# Design review: a minibinder against a bacterial DUF736 protein

The starting design is a 71-residue helical minibinder that lays its second and third helices across the strands and neighbouring loops of a bacterial DUF736 domain-containing protein.

Target sequence: MQIEHSYVRESTRDGVAYEGRVVNFDLDGAIILQPRAKRQDSSPDFTIGYLIQPRNGRSRWVDAGVAWLNDEREPDTIPGGKYLTLRFKLKSGDMTMFAFPQVDEDGALLPDWTLEMGKASAEQALDDHNPF

Starting design: SFMDLPIEEQVRILREMRDRLRRALEEGDTSILLEGFRLARVAVLAAKKTGDEEFKELVKEIFEVLKRFEQ

Backbone model:
Amino acid sequence: MQIEHSYVRESTRDGVAYEGRVVNFDLDGAIILQPRAKRQDSSPDFTIGYLIQPRNGRSRWVDAGVAWLNDEREPDTIPGGKYLTLRFKLKSGDMTMFAFPQVDEDGALLPDWTLEMGKASAEQALDDHNPF
Amino acid sequence: SFMDLPIEEQVRILREMRDRLRRALEEGDTSILLEGFRLARVAVLAAKKTGDEEFKELVKEIFEVLKRFEQ
Repeated sequence: MQIEHSYVRESTRDGVAYEGRVVNFDLDGAIILQPRAKRQDSSPDFTIGYLIQPRNGRSRWVDAGVAWLNDEREPDTIPGGKYLTLRFKLKSGDMTMFAFPQVDEDGALLPDWTLEMGKASAEQALDDHNPF
Repeated sequence: SFMDLPIEEQVRILREMRDRLRRALEEGDTSILLEGFRLARVAVLAAKKTGDEEFKELVKEIFEVLKRFEQ
């Protein structure tokens, strides 16, 4: 199986904060993070759109979950001091990923953030709504 | 790693995380979600292996708090 790089970056598209691609055993496609209204400080900052590209018919963005932009509090180990937590709501179960900024050899921030997931697979992607 | 720790230490870590998550929820601090979700995932695996009911209840409490962040 060929595994491709997953990433997100800040977007220049109107109404889109971040854009990128997720490639793993559950997903292989484009994603966007769009701002949402927060009712509480703890509420998600974004909705996740996932692009469905059917062979016949028009491509569509579907609601795939929510995300938070988090400040790293301590220790100061994340470049730029911010990261994303993404909660994908899949039929196979919820999947959590994290996006971290990257730096080049000189310590300058790169535009692409690396998506990291806890060793996700259908069997390891635990359903947070049913922990057992 | 968490899975290699004695059950008493695992319980201590889970109780501490539960309490930290509850405070973070009230304060609107979402920076803890990284640690919270990472620990919750491993803790479910440990709970399935141990069969300890107190351990399982702690894991359920942690997931309940994490779900409240999504609201």

On binder helix 2, T30 and S31 hydrogen-bond to target N70, R73 and Y83. Binder L33 rests on target W68, L34 on target Y83, F98 and F100, and F37 on target T85, R87 and T96. Helix 3 meets the target's terminal F132, and its E70 forms salt bridges with target R87 and K89.

All structures and binding outcomes here are computed, not measured. Each trial modifies the parent sequence, meaning the best design so far.

## Trial 1: S31→N

Predicted affinity falls with S31→N. The helix 2 serine hydrogen-bonds to target R73 and makes a backbone hydrogen bond with target Y83, whereas the variant cannot be placed reliably. The larger amide may not fit this polar site, and serine stays.

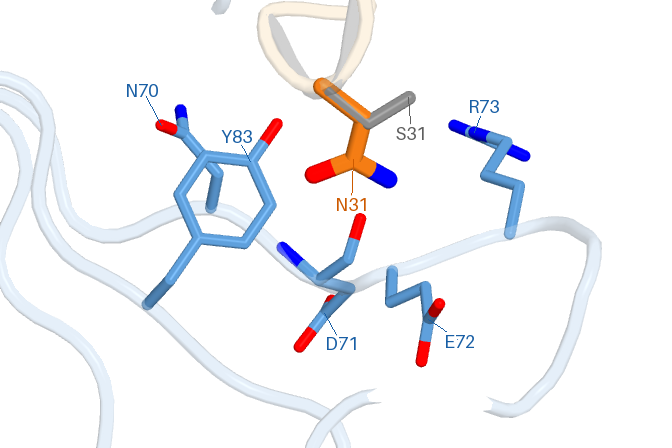
S31→N overlaid on the parent's pose near target R73 and Y83, with the old side chain gray, the new one orange and target residues blue. Each close-up shows one of several predicted models, with close polar atoms joined by dashes; only those that persist from model to model count as bonds in the text.

## Trial 2: Q71→D

Q71→D is expected to enhance affinity greatly and is carried forward. The binder's last residue keeps its backbone hydrogen bond with target S43, but the pose shifts, taking binder R38 off target F98 and binder R41 off target G118. Added negative charge may suit the target loop bearing R39, although no new salt bridge confirms this.

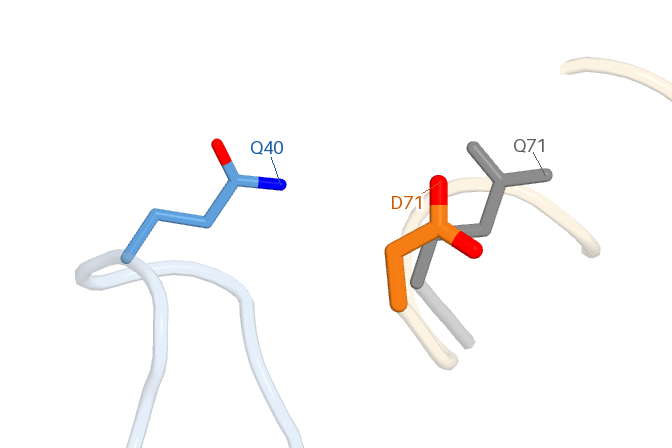
Q71→D beside target Q40.

## Trial 3: L45→K

The modelled interface improves with L45→K, which joins the parent sequence. This helix 2 leucine lies against target Q124, while lysine sits near the similarly charged target K119. These contacts do not explain the gain.

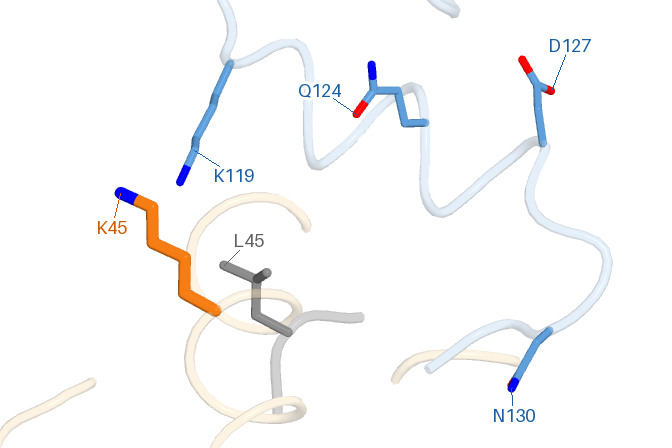
L45→K with target K119, Q124, D127 and N130.

## Trial 4: A40→F

A40→F is predicted to be strongly deleterious. The alanine on helix 2 has no stable target contact, and with phenylalanine no dependable binding arrangement emerges. A bulky ring probably lacks room here.

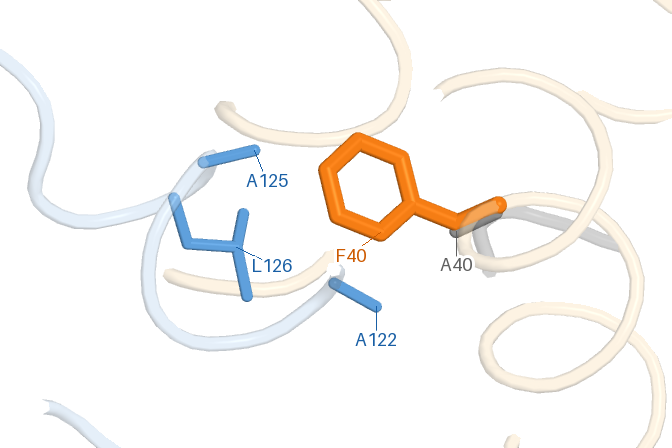
A40→F overlaid on the parent's pose near target A122, A125 and L126.

## Trial 5: K60→V

With K60→V, predicted affinity falls sharply. In the current parent this helix 3 lysine has no lasting target contact. Valine only grazes target F132, and binder R41 gains contact with target A120. The contacts leave the loss unexplained, though valine's poor helix propensity may contribute.

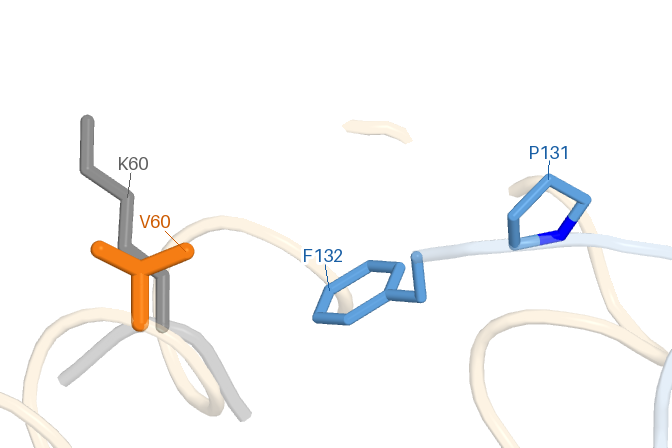
K60→V near target P131 and F132.

## Trial 6: A40→G + E53→K + F63→L

Together, A40→G + E53→K + F63→L are expected to help, and all three are kept. None of the old residues engages the target consistently. Now binder L63 sits against target P131 and F132, binder G40 brushes that same F132, and binder K53 has no regular partner.

Along helix 2, R41 gains a backbone hydrogen bond with target N130, V44 meets target F132, and K45 forms a salt bridge with target E123. The smaller residues may let the target's tail settle against both helices, but this trial cannot assign credit to any one substitution.

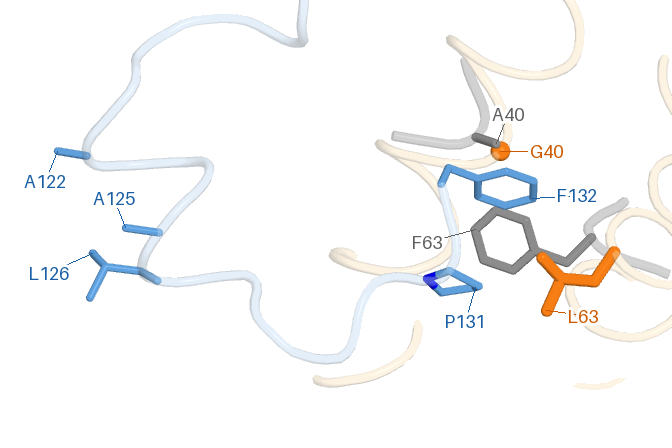
F63→L and A40→G with target A122, A125, L126, P131 and F132.

## Trial 7: D4→G

Predicted affinity rises with D4→G, so it enters the parent sequence. Neither residue in this N-terminal binder loop makes a persistent target contact, and the interface offers no explanation.

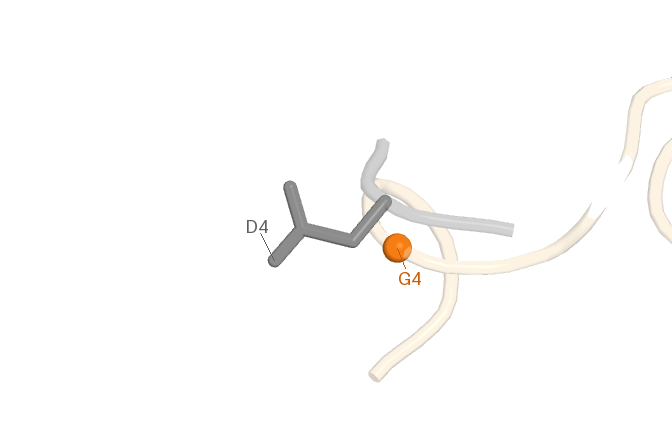
D4→G, with no target residue close enough to draw.

## Trial 8: E70→Y

The modelled interface deteriorates severely with E70→Y. Glutamate lies on target W68 and pairs with target R87 and K89, charge interactions that tyrosine cannot reproduce. In a shifted pose, the tyrosine instead touches target I3, E4, M117 and A122, hydrogen-bonding to E4. Binder D29, S31 and I32 also lose contacts with target R73.

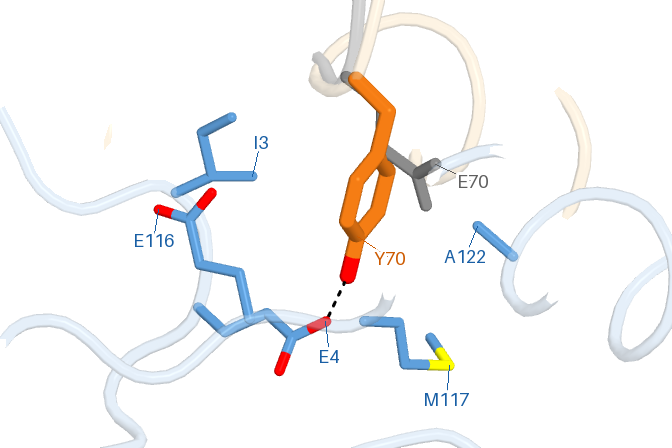
E70→Y near target I3, E4, M117 and A122, with the old binder overlaid on the new pose.

## Trial 9: L34→W

L34→W is expected to reduce affinity substantially. Tryptophan retains leucine's contacts with target Y83, F98 and F100, including the backbone hydrogen bond, while binder I62 loses target F132. So small a change hardly explains the outcome, but the aromatic patch may accommodate leucine better than a broad indole.

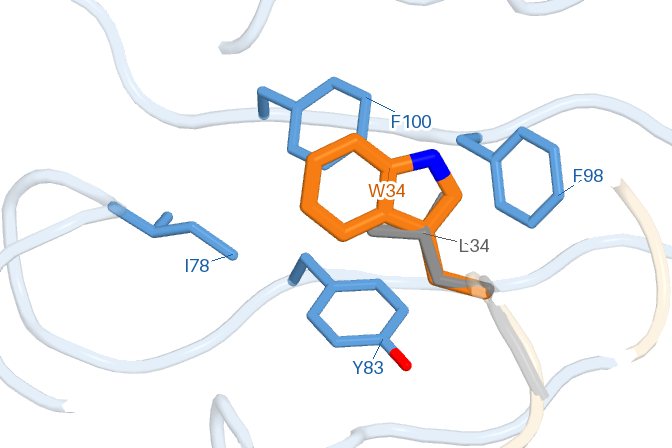
L34→W among target I78, Y83, F98 and F100.

## Trial 10: D71→Q

The reversion D71→Q is expected to hurt. The backbone hydrogen bond with target S43 persists, and binder R38 gains a salt bridge with target E116. However, binder R41 loses its hydrogen bond with target N130, and binder I62 and F69 leave target F132 and W68, respectively. Aspartate stays, and may act through the seating of the whole binder.

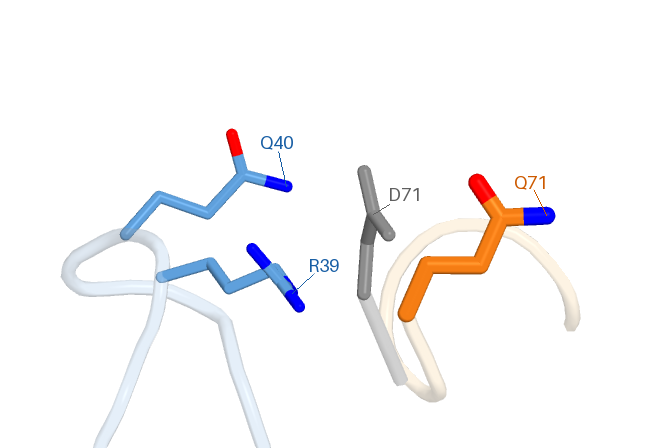
D71→Q beside target R39 and Q40.

## Trial 11: F37→S

F37→S brings a large fall in predicted affinity. The ring spans target T85, R87, T96 and F132, linking strands to tail, whereas serine touches only target F98. Binder R41 and V44 lose tail contacts, while binder K67 gains a salt bridge with target D94 but nears the positive target K89. The large hydrophobic ring probably helps hold the tail in place.

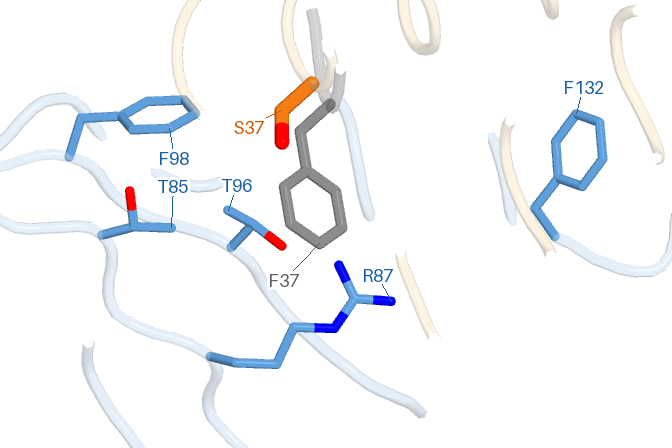
F37→S with target T85, R87, T96, F98 and F132.

## Trial 12: R20→Y

R20→Y is predicted to be deleterious. The helix 1 arginine sits near the like charge of target R73, and tyrosine replaces that apparent repulsion with packing. Yet binder D29 loses its salt bridge with target R73, and binder R41 and V44 lose contacts with target N130. These losses may outweigh the local relief.

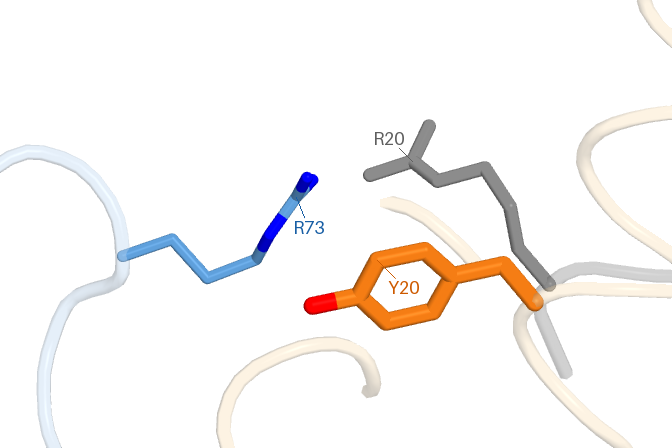
R20→Y beside target R73.

## Trial 13: F37→K + K45→M + L63→F

Combining F37→K + K45→M + L63→F is expected to reduce affinity greatly. In the parent, binder F37 links the target's strands and tail, K45 skims target N130, and L63 meets target P131 and F132. The variant has no trustworthy placement. Burying a charge at position 37 is a plausible cause, but the substitutions are not separated here.

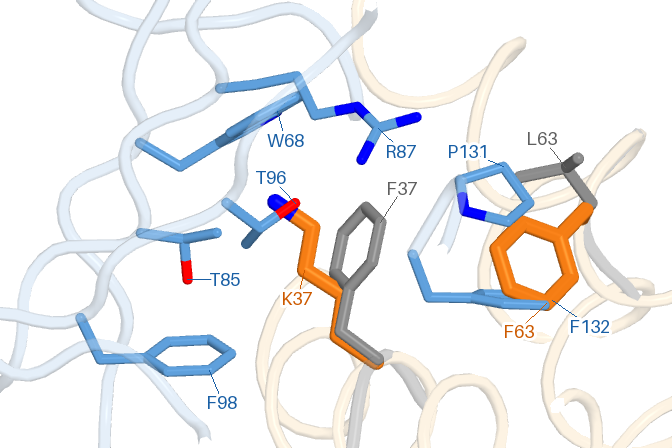
F37→K and L63→F overlaid on the parent's pose near target T85, R87, T96, P131 and F132.

## Trial 14: F69→T

Predicted affinity falls steeply with F69→T. Near the end of helix 3, phenylalanine leans on target S42 and W68, and with threonine the binder's position becomes uncertain. A short polar side chain probably cannot replace that aromatic packing.

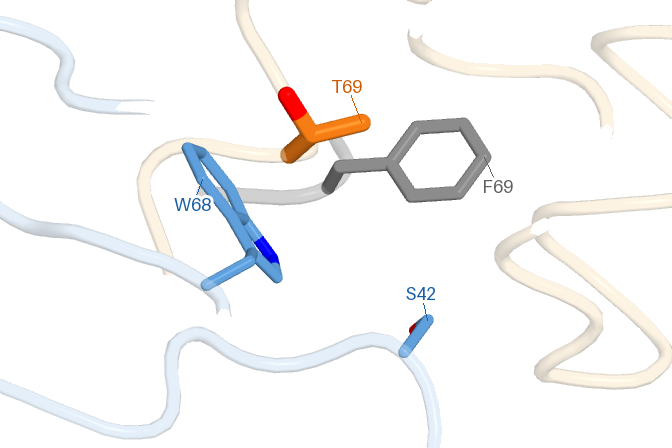
F69→T overlaid on the parent's pose beside target S42 and W68.

## Trial 15: L66→Y

With L66→Y, the modelled interface deteriorates markedly. The helix 3 leucine contacts target F132, and tyrosine reaches target P131 as well. Meanwhile binder F37 comes off target T85 and R87, and binder R41 loses its hydrogen bond with target N130. The added bulk seems to displace neighbouring contacts.

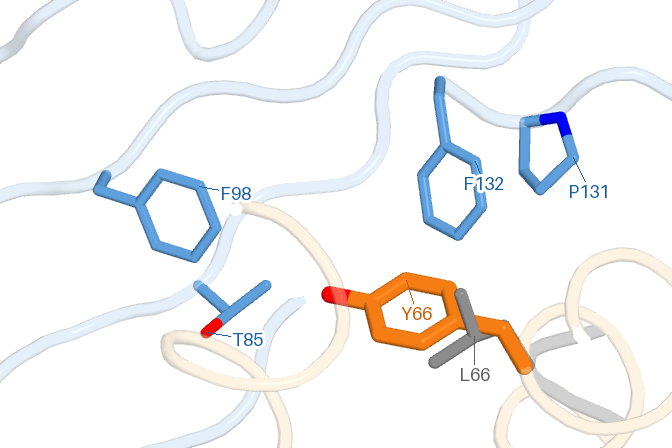
L66→Y with target T85, F98, P131 and F132.

## Trial 16: I32→N

I32→N is expected to hurt considerably. Isoleucine, early in helix 2, lies against target R73, which asparagine scarcely reaches. Binder D29 loses its salt bridge to that arginine, and binder I62 leaves target F132. The nonpolar side chain may hold the arginine in position for its polar partners.

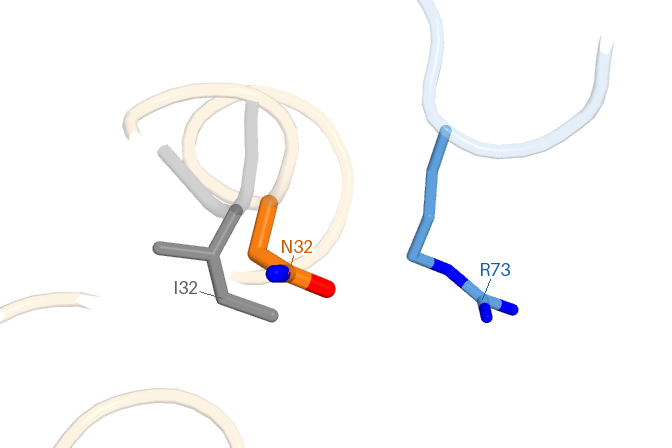
I32→N beside target R73.

## Trial 17: L63→F

L63→F is predicted to be roughly neutral, and the parent sequence keeps leucine. Both side chains contact target P131 and F132, and binder R38 gains a salt bridge with target E116. This tolerance suggests that position 63 alone accounts for neither the gain in trial 6 nor the loss in trial 13.

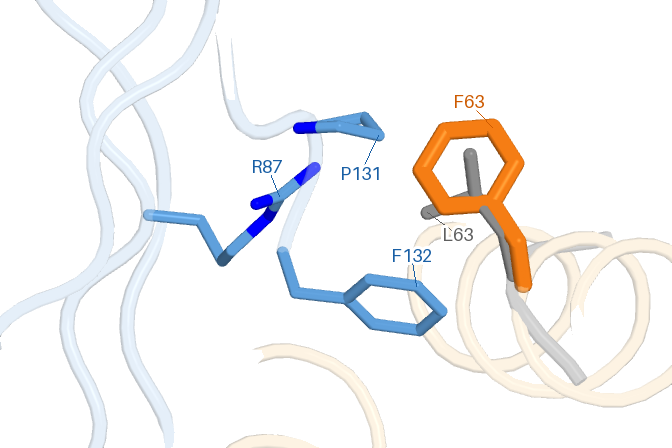
L63→F with target R87, P131 and F132.

## Trial 18: E70→I

A large fall in predicted affinity follows E70→I. Isoleucine might still cover target W68, but it cannot form salt bridges with target R87 and K89, and no reliable complex emerges. Together with the tyrosine result, this points to a need for negative charge.

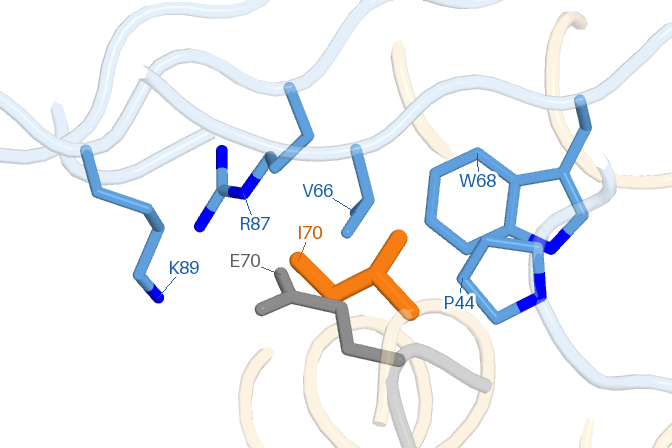
E70→I overlaid on the parent's pose near target W68, R87 and K89.

## Trial 19: S31→K

S31→K is predicted to be highly deleterious. Where serine bonds with target R73 and Y83, lysine leaves the binder without a credible placement. Like asparagine, it may be too large, and its charge probably also repels the target arginine.

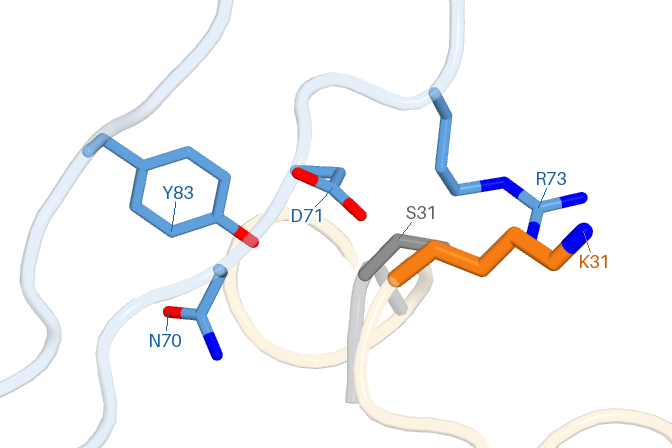
S31→K overlaid on the parent's pose near target N70, D71, R73 and Y83.

## The final design and what the target wants

The best design is the parent sequence from trial 7, carrying D4→G + A40→G + L45→K + E53→K + F63→L + Q71→D. Its predicted affinity is far above that of the start, and its interface is modelled with confidence.

Final design: SFMGLPIEEQVRILREMRDRLRRALEEGDTSILLEGFRLGRVAVKAAKKTGDKEFKELVKEILEVLKRFED

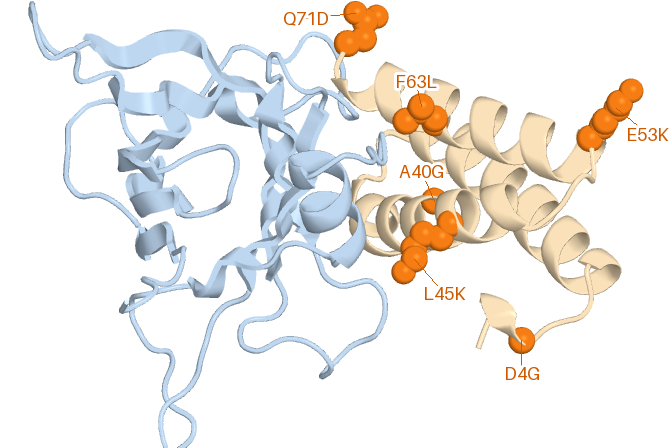
The final complex, with the target pale blue, the binder pale orange and side chains that differ from the start as orange spheres.

Over the target's strands, the predictions favor leucine at binder position 34 and phenylalanines at 37 and 69. They also favor an acidic binder end, with E70 facing target R87 and K89 and aspartate at binder position 71. Around target R73, they prefer a small hydrogen-bonding residue at binder position 31 and a nonpolar one at 32, flanked by salt bridges from binder D29 and E35. The target's tail, especially F132, rests on a hydrophobic surface formed by binder F37, V44, V59, I62, L63 and L66, where position 63 accepts leucine or phenylalanine.

In the binder, the predictions argue against added bulk at 31, 34, 40 and 66, small polar replacements at 32, 37 and 69, and removal of the negative charge at 70 or 71. They also disfavor tyrosine at 20 and valine at 60, for less certain reasons.